A Nanobody Against the Bacterial Toxin RelE: Matching a Surface of Mixed Charge and Grease

The target is RelE, the toxin of a bacterial toxin–antitoxin pair, and the binder is a nanobody of 117 residues. The site poses a common problem in recognition: nonpolar side chains lie among charged ones of both signs. A binder must cover the greasy parts without burying a charge that has no partner. Every structure and every outcome here is computed, not measured, and the predictions may be wrong.

Target, RelE: MSRWRIEFDDRAAKQFRRLGVVDQKRVRSFLDDRVLQSDDPRVLGKSLSGPMAGLWRYRVGDLRIVVRIEHDVLVVYVVAIDDRSRVYR

Starting nanobody: QVQLVESGGGLVQAGDSLRLSCAASGRTFDLIAMGWFRQAPGKERERVASILVRFGTTDYADSVKGRFTISRDNAKRTLYLQMNTLKPEDTAVYYCAAFTYDMLDYWGQGTQVTVSS

Predicted starting complex, target first:
């Protein structure tokens, strides 16, 4: 049984719902099969620096999943989902 | 767009305190993080302190831990840096910065802090 839970910020949930079905499945699969199965969800990502220090980033295809990892309540809190394929729009 | 305007810099003596302010305007509801950076002559810009807007989580450079405190007034959309026990090494131009959920960054023009011994 995983000790960790996934929670979404309202903005991240909105970003998730705007993804295509394939990308939604990729994101859910990564979170459920990789992040929740990890003893330490930080090992699957990279820490952010600068003003966003304290957040972490996962990469799933062209998507970046920005998270806050809440150790005291064992929650991976999804803050944002960024689609790099839209960089020049 | 987000506009950031710093104030509160000046010339002080070592050991003094100073409080910097950063007024944020524009589309400030989409901010994920804010921070203070500084740049001394001939050096690269360095992060001094940062705050995650929604979580209130703060982080500090080792050189300022215990002396500086970052805070934010949500109602006024203003970021503060309380700088206590200032040292000559703290002399720099201090910049306010903000980051959005769309991963855009915005910077102020900077405010000079000079600490004389």
């Amino acid at each position: 049984m995983s000790r960790w839970r996934i929670e979404f910020d309202d903005r991240a949930a909105k970003q998730f719902r705007r993804l295509g079905v394939v990308d939604q499945k990729r994101v859910r699969s990564f979170l459920d099969d990789r992040v929740l199965q990890s003893d330490d969800p930080r090992v699957l990502g990279k820490s952010l620096s600068g003003p966003m220090a304290g957040l972490w980033r996962y990469r799933v295809g062209d998507l970046r999943i920005v998270v806050r990892i809440e150790h005291d309540v064992l929650v991976v809190y999804v803050v944002a989902i960024d689609d790099r394929s839209r960089v020049y729009r | 767009q987000v506009q950031l305007v710093e104030s509160g810099g000046g010339l002080v003596q070592a050991g003094d305190s100073l409080r910097l302010s950063c007024a944020a305007s524009g589309r400030t509801f989409d901010l994920i993080a804010m921070g203070w950076f500084r740049q001394a002559p001939g050096k690269e810009r360095e992060r001094v302190a940062s705050i995650l807007v929604r979580f209130g989580t703060t982080d500090y450079a080792d050189s300022v831990k215990g002396r500086f405190t970052i805070s934010r007034d949500n109602a006024k959309r203003t970021l503060y840096l309380q700088m206590n026990t200032l040292k000559p090494e703290d002399t720099a131009v201090y910049y306010c910065a903000a980051f959005t959920y769309d991963m855009l960054d915005y910077w102020g023009q900077g405010t000079q802090v000079t600490v004389s011994s």

Nanobody residues are numbered sequentially along the chain shown. In the starting model, the first binding loop sets Asp30 against the target's Arg11 as a salt bridge and Ile32 against its Met52, Leu55 and Val79. The second loop brings Leu52, Arg54, Phe55 and Thr57; the third brings Phe99, Tyr101 and Met103. Each candidate below carries its substitutions on the parent, the best design so far.

The first candidate is F29E/L52F/F55Y. In the parent, Phe29 makes a backbone hydrogen bond to the target's Arg11, Leu52 lies on Met52, Gly54 and Leu55, and Phe55 covers Arg68, Tyr77 and Val79. Carrying F29E/L52F/F55Y, the complex with the target is predicted to be far less stable than the parent, which is kept. The model gives no trustworthy placement for the new side chains, so the contacts cannot explain the result.

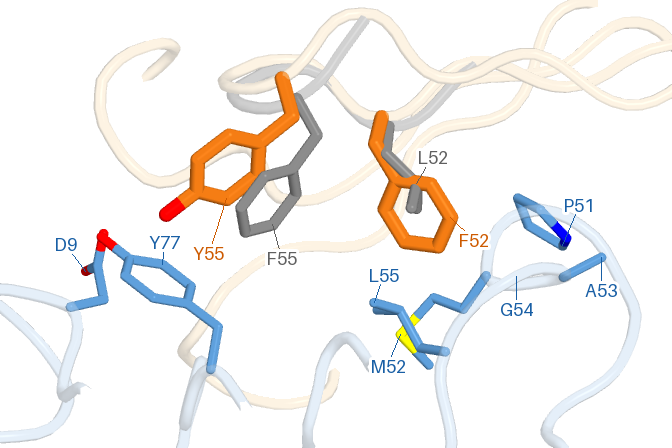
F55Y and L52F near the target's Met52, Leu55 and Tyr77, with the variant laid onto the earlier pose; old side chains are gray, new ones orange and target residues blue. Throughout, dashed lines are the polar contacts of just the one model drawn; the text follows the consensus of the predictions, so the two can differ.

The next candidate, L52M/F55G/F99Y, alters two of the same positions and adds Phe99, which rests on the target's Pro51 and Met52 in the parent. The L52M/F55G/F99Y change seems to hurt badly, by the prediction, and the parent stays. Again the pose is too uncertain to read. Glycine has no side chain to cover what Phe55 covered, which may be part of the loss.

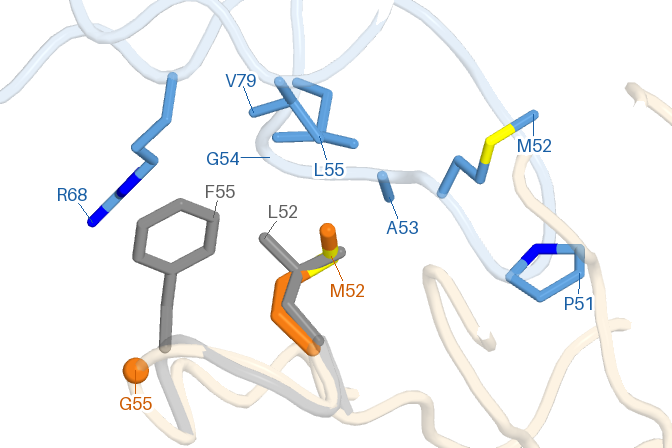
L52M and F55G near the target's Met52, Leu55, Arg68 and Val79, with the variant laid onto the earlier pose.

I32F/T57F/F99Y enlarges Ile32, which touches the target's Met52, Leu55 and Val79, and replaces Thr57, which hydrogen-bonds to Arg68. Phe99 again becomes tyrosine. In the I32F/T57F/F99Y variant, the predicted bond with the target is much weaker than in the parent, which remains in place. No reliable contacts emerge, and the three effects cannot be separated.

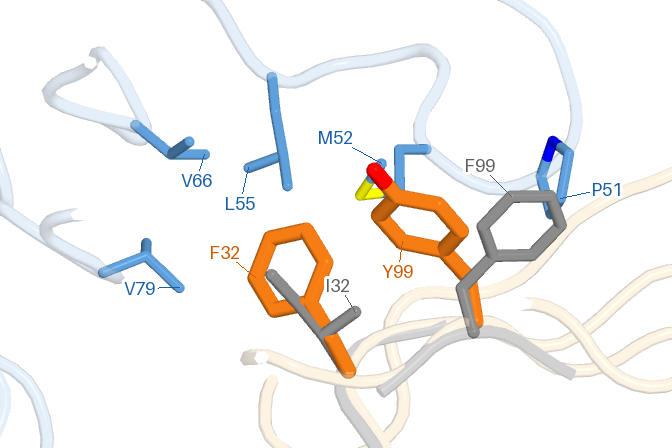
I32F and F99Y near the target's Pro51, Met52, Leu55 and Val79, with the variant laid onto the earlier pose.

F29D/A33Y/F55R acts on Phe29 and Phe55, whose contacts are given above, and on Ala33, which only grazes the target's Pro51 and Met52. Evaluated F29D/A33Y/F55R: this binder is predicted to bind far more strongly than the parent, and all three substitutions are carried forward. Arg55 now forms salt bridges with the target's Glu7 and Glu70, while Tyr33 covers Met52, Ala53 and Leu55 and its side chain hydrogen-bonds to the backbone of Ala53. A positive side chain between two acids is a likely contributor, but the whole pose shifts and no single substitution can take the credit.

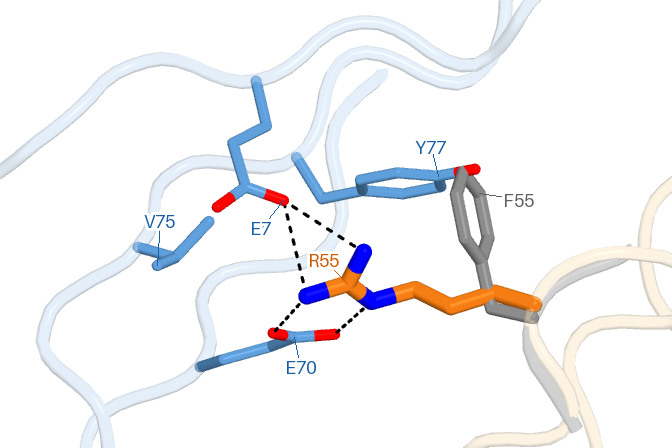
F55R near the target's Glu7, Glu70 and Tyr77, with the old binder laid onto the new pose.

D30Y/F99Y/D102Y is built on this new parent, where Asp30 pairs with the target's Arg11, Phe99 covers Met52 and Leu55, and Asp102 lies loosely near Arg89. Carrying D30Y/F99Y/D102Y, the complex is expected to be far less stable than the parent, which is retained. Tyr30 still touches Arg11 but has no charge to offer it, and Tyr99 keeps both of its neighbors. The lost salt bridge may matter, though the trial does not isolate it.

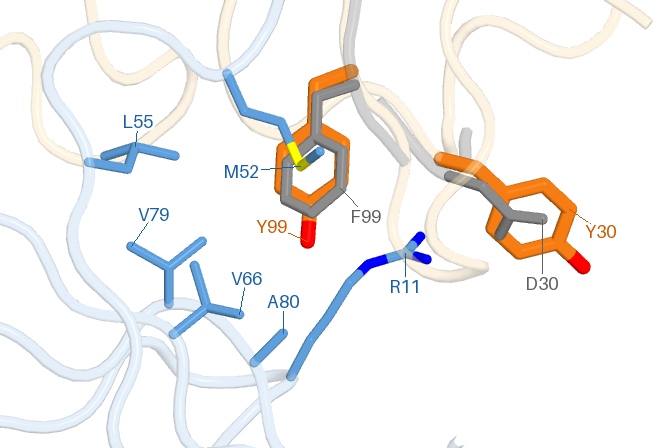
F99Y and D30Y near the target's Arg11, Met52 and Leu55.

D30S/M103F/D105M takes away that same Asp30. It also replaces Met103, which touches the target's Val66 and Asp82, and Asp105, which lies on Pro51. The D30S/M103F/D105M change seems to help, according to the model, and it joins the parent. Ser30 has no steady contact, so the salt bridge to Arg11 appears dispensable in this company. Phe103 spreads over Arg64, Val66, Ala80, Ile81 and Asp82, and Met105 reaches Met52 as well as Pro51. The wider nonpolar cover probably outweighs the lost charge pair.

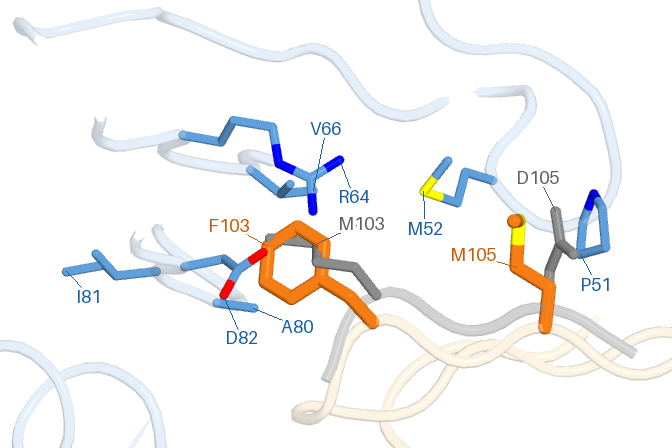
M103F and D105M near the target's Pro51, Met52, Val66, Ala80 and Ile81.

T57N/F99Y/Y101V follows. In the updated parent, Thr57 hydrogen-bonds to the target's Glu70, Phe99 covers Met52 and Leu55, and Tyr101 hydrogen-bonds to Arg11 while its backbone bonds to Gln15. In the T57N/F99Y/Y101V variant, the modelled bond with the target is much weaker than in the parent, which stands. Asn57 keeps the bond to Glu70 and Val101 keeps the backbone bond to Gln15, but valine cannot replace the side-chain bond to Arg11. That loss is one plausible cause among several.

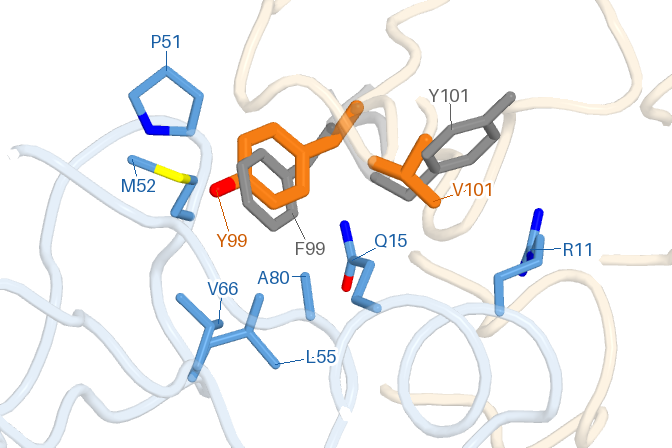
Y101V and F99Y near the target's Arg11, Gln15, Met52 and Leu55.

Y33A/Y101F/M105R trims Tyr33, which covers the target's Pro51, Met52, Ala53 and Leu55, removes the hydroxyl of Tyr101, and puts a charge in place of Met105. Evaluated Y33A/Y101F/M105R: this binder is predicted to bind far more weakly than the parent, so none of it is kept. Ala33 has no steady contact, Phe101 has no hydrogen bond to Arg11, and Arg105 touches Pro51 but not Met52. The simplest inference is lost cover around position 33, though all three changes remove something.

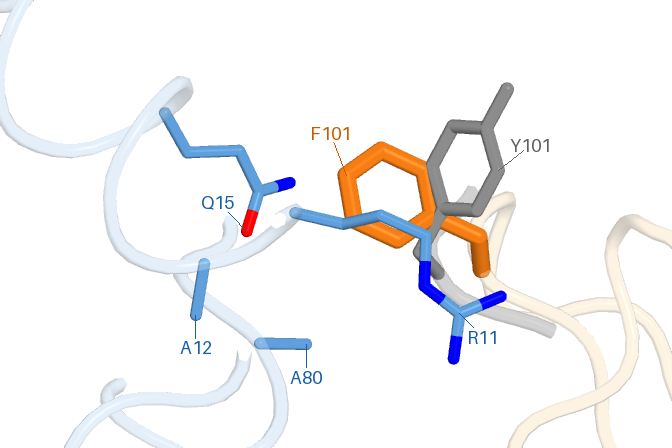
Y101F near the target's Arg11, Gln15 and Ala80.

Y33L/T57P/Y101F tests a larger nonpolar residue at position 33, removes Thr57 with its hydrogen bond to the target's Glu70, and repeats the loss of the Tyr101 hydroxyl. Carrying Y33L/T57P/Y101F, the complex is predicted to be less stable than the parent, which is unchanged. Leu33 still covers Met52 and Leu55, but the bond to the backbone of Ala53 is gone, as are those to Glu70 and Arg11. Lost polar partners offer a reasonable explanation.

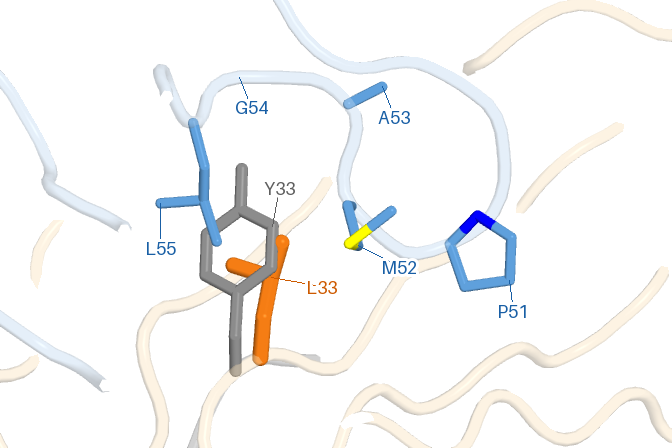
Y33L near the target's Met52, Ala53 and Leu55.

R55V/F99M/Y101Q replaces Arg55, which forms salt bridges with the target's Glu7 and Glu70, along with Phe99 and Tyr101, whose contacts are as before. The R55V/F99M/Y101Q change seems to hurt severely, in the prediction, and the parent is kept. The new pose is not dependable. Valine cannot answer the two acids, which would fit the result without proving the cause.

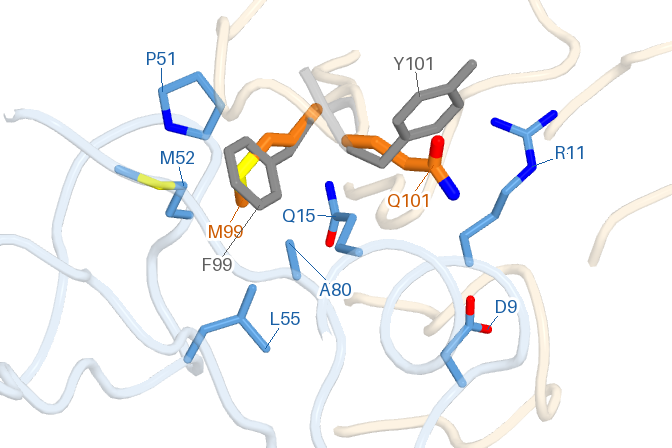
Y101Q and F99M near the target's Arg11, Gln15, Met52 and Leu55, with the variant laid onto the earlier pose.

I32A/R54G shortens two side chains: Ile32, which now touches only the target's Val79, and Arg54, which lies loosely near Asp9 and Asp10. In the I32A/R54G variant, the predicted bond with the target is stronger than in the parent, and both substitutions are carried forward. Neither new residue makes much contact. Phe99 gains Val66, but the contacts do not clearly account for the improvement.

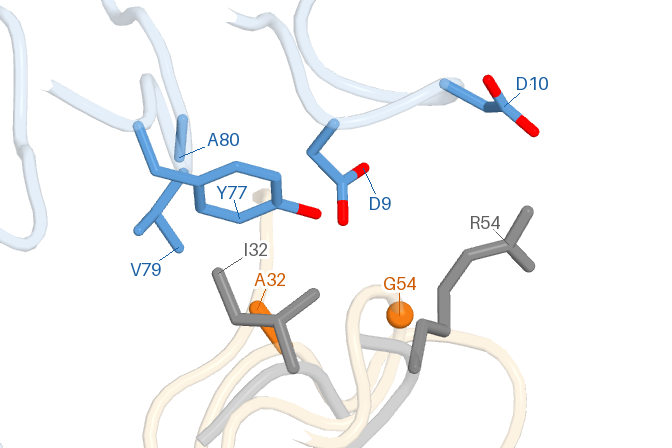
R54G and I32A near the target's Asp9, Asp10, Tyr77 and Val79.

Y101I/F103S works on the third loop. In the new parent, Tyr101 hydrogen-bonds to the target's Asp9 and lies against Arg11, while Phe103 covers Arg64, Val66, Ala80, Ile81 and Asp82. Evaluated Y101I/F103S: this binder is expected to bind far more weakly than the parent, which remains. Ile101 loses the bond to Asp9, and Ser103 touches only Asp82. Small, polar serine leaves nonpolar surface uncovered, a likely part of the cost.

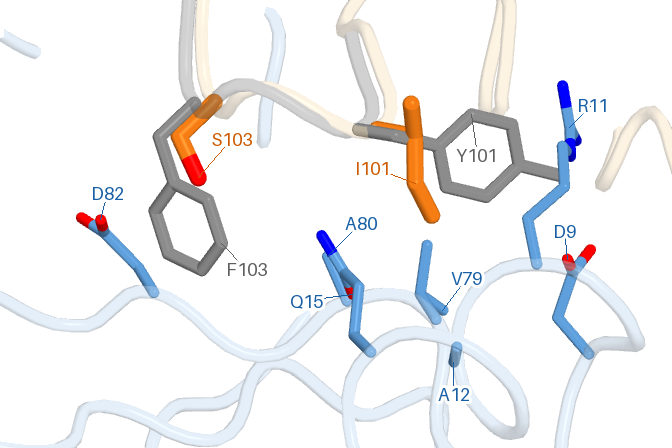
Y101I and F103S near the target's Asp9, Arg11, Gln15, Ala80 and Asp82.

S30G/Y101R removes Ser30, which only grazes the target's Arg11, and exchanges Tyr101 for a charged residue. Carrying S30G/Y101R, the complex is predicted to be less stable than the parent, which is kept. Arg101 gains a salt bridge with Asp9 and keeps the backbone bond to Gln15, so the contact list alone does not explain the loss. A second positive charge beside Arg11 may be unwelcome.

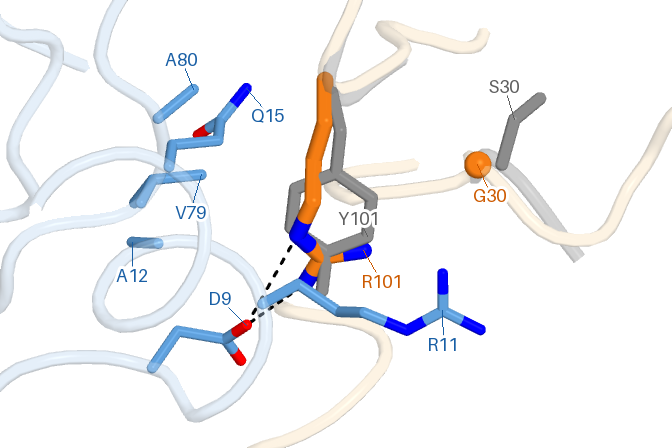
Y101R and S30G near the target's Asp9, Arg11 and Gln15.

Y33F/L52F/T57V removes the hydroxyls of Tyr33 and Thr57, which bond to the target's Ala53 backbone and Glu70, and enlarges Leu52, which lies on Arg68 and Tyr77. The Y33F/L52F/T57V change seems to hurt greatly, by the model's estimate, and is not adopted. Phe33 keeps only Leu55, while Phe52 gains Leu55 and Val79 but loses Tyr77. Two missing hydrogen bonds probably outweigh the added nonpolar contact.

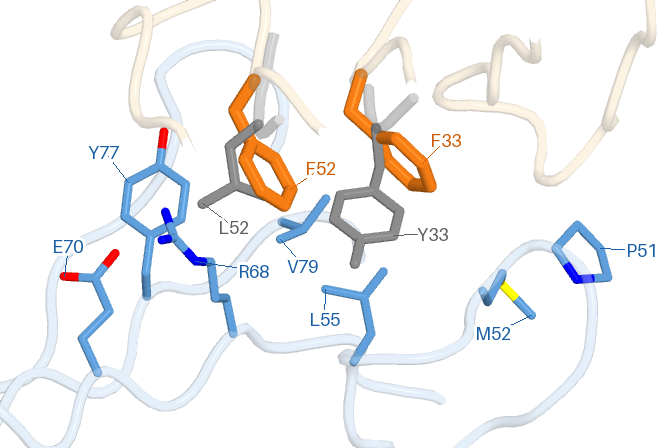
L52F and Y33F near the target's Met52, Leu55, Arg68 and Tyr77.

Y33N/T57S puts a smaller polar residue at each of two positions, where Tyr33 covers the target's Met52 and Leu55 and Thr57 bonds to Glu70. In the Y33N/T57S variant, the modelled bond with the target is much weaker than in the parent, which stays. Ser57 still bonds to Glu70 and adds Arg68, whereas Asn33 merely grazes Pro51 and Arg68. The lost cover at position 33 is the likelier cause, though the binder's Asp59 also loses its salt bridge with Arg68.

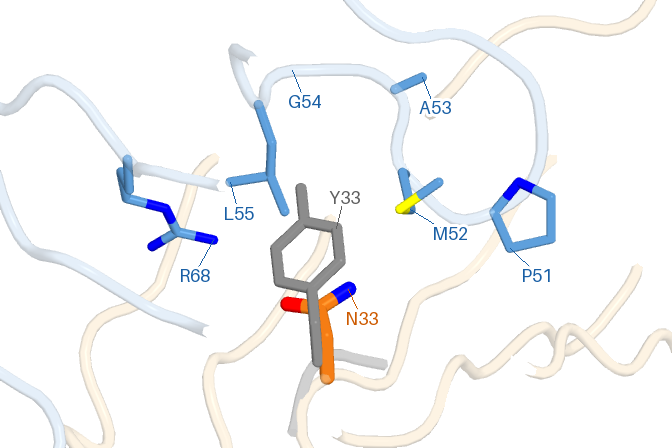
Y33N near the target's Pro51, Met52, Ala53 and Leu55.

Y33W/Y101W offers a larger aromatic ring at both tyrosine positions, whose contacts in the parent are unchanged. Evaluated Y33W/Y101W: this binder is predicted to bind far more weakly than the parent, which therefore stands. The pose is too uncertain to assign contacts. Tryptophan's extra bulk may not fit, but which position suffers is unknown.

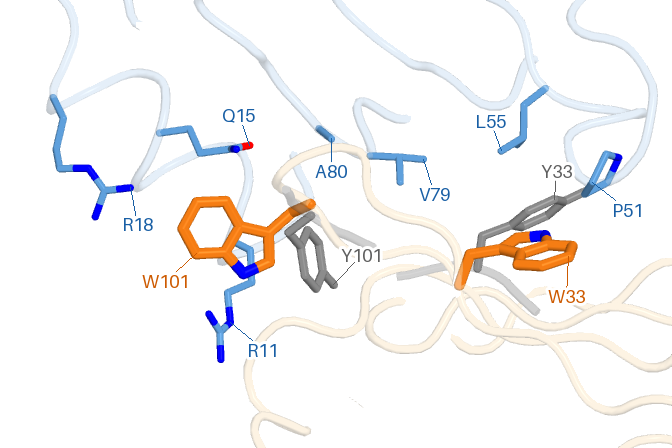
Y101W and Y33W near the target's Arg11, Gln15, Leu55 and Ala80.

The best design overall is therefore the parent that gained I32A/R54G. Against the starting nanobody it carries F29D, D30S, I32A, A33Y, R54G, F55R, M103F and D105M, and it is predicted to bind far more strongly.

Best nanobody: QVQLVESGGGLVQAGDSLRLSCAASGRTDSLAYMGWFRQAPGKERERVASILVGRGTTDYADSVKGRFTISRDNAKRTLYLQMNTLKPEDTAVYYCAAFTYDFLMYWGQGTQVTVSS

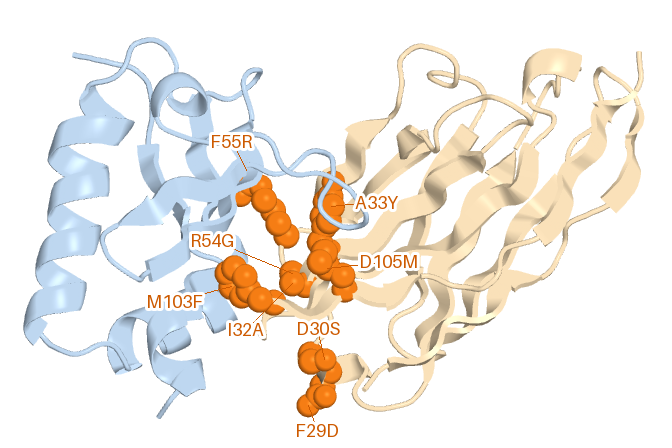
The whole complex, with the target pale blue, the nanobody pale orange, and the side chains that differ from the start shown as orange spheres.

For this target, the predictions favor a binder that sorts its side chains by neighborhood. Position 55 favors a positive charge facing the target's Glu7 and Glu70; phenylalanine, tyrosine, glycine and valine all appear in weaker designs. Position 33 favors tyrosine, which covers Met52 and Leu55 and also bonds to the backbone of Ala53; alanine, leucine, phenylalanine, asparagine and tryptophan each come with a loss. Position 101 also favors tyrosine, between Asp9 and Arg11, and no replacement tried there fares better, not even charged arginine. Positions 99 and 103 favor phenylalanine against nonpolar surface that includes Met52, Val66 and Ala80. Leucine at 52 and threonine at 57 are best left alone on this evidence, and methionine at 105 suits Pro51 and Met52. Positions 30, 32 and 54 seem to tolerate small residues, whereas larger ones at 30 and 32 appear only in losing combinations. What to avoid is stripping the hydroxyls from the tyrosines, shrinking the side chains that cover nonpolar surface, or leaving the two acids unanswered. Because every trial changed at least two residues, these are preferences drawn from combinations, not proven effects of single substitutions.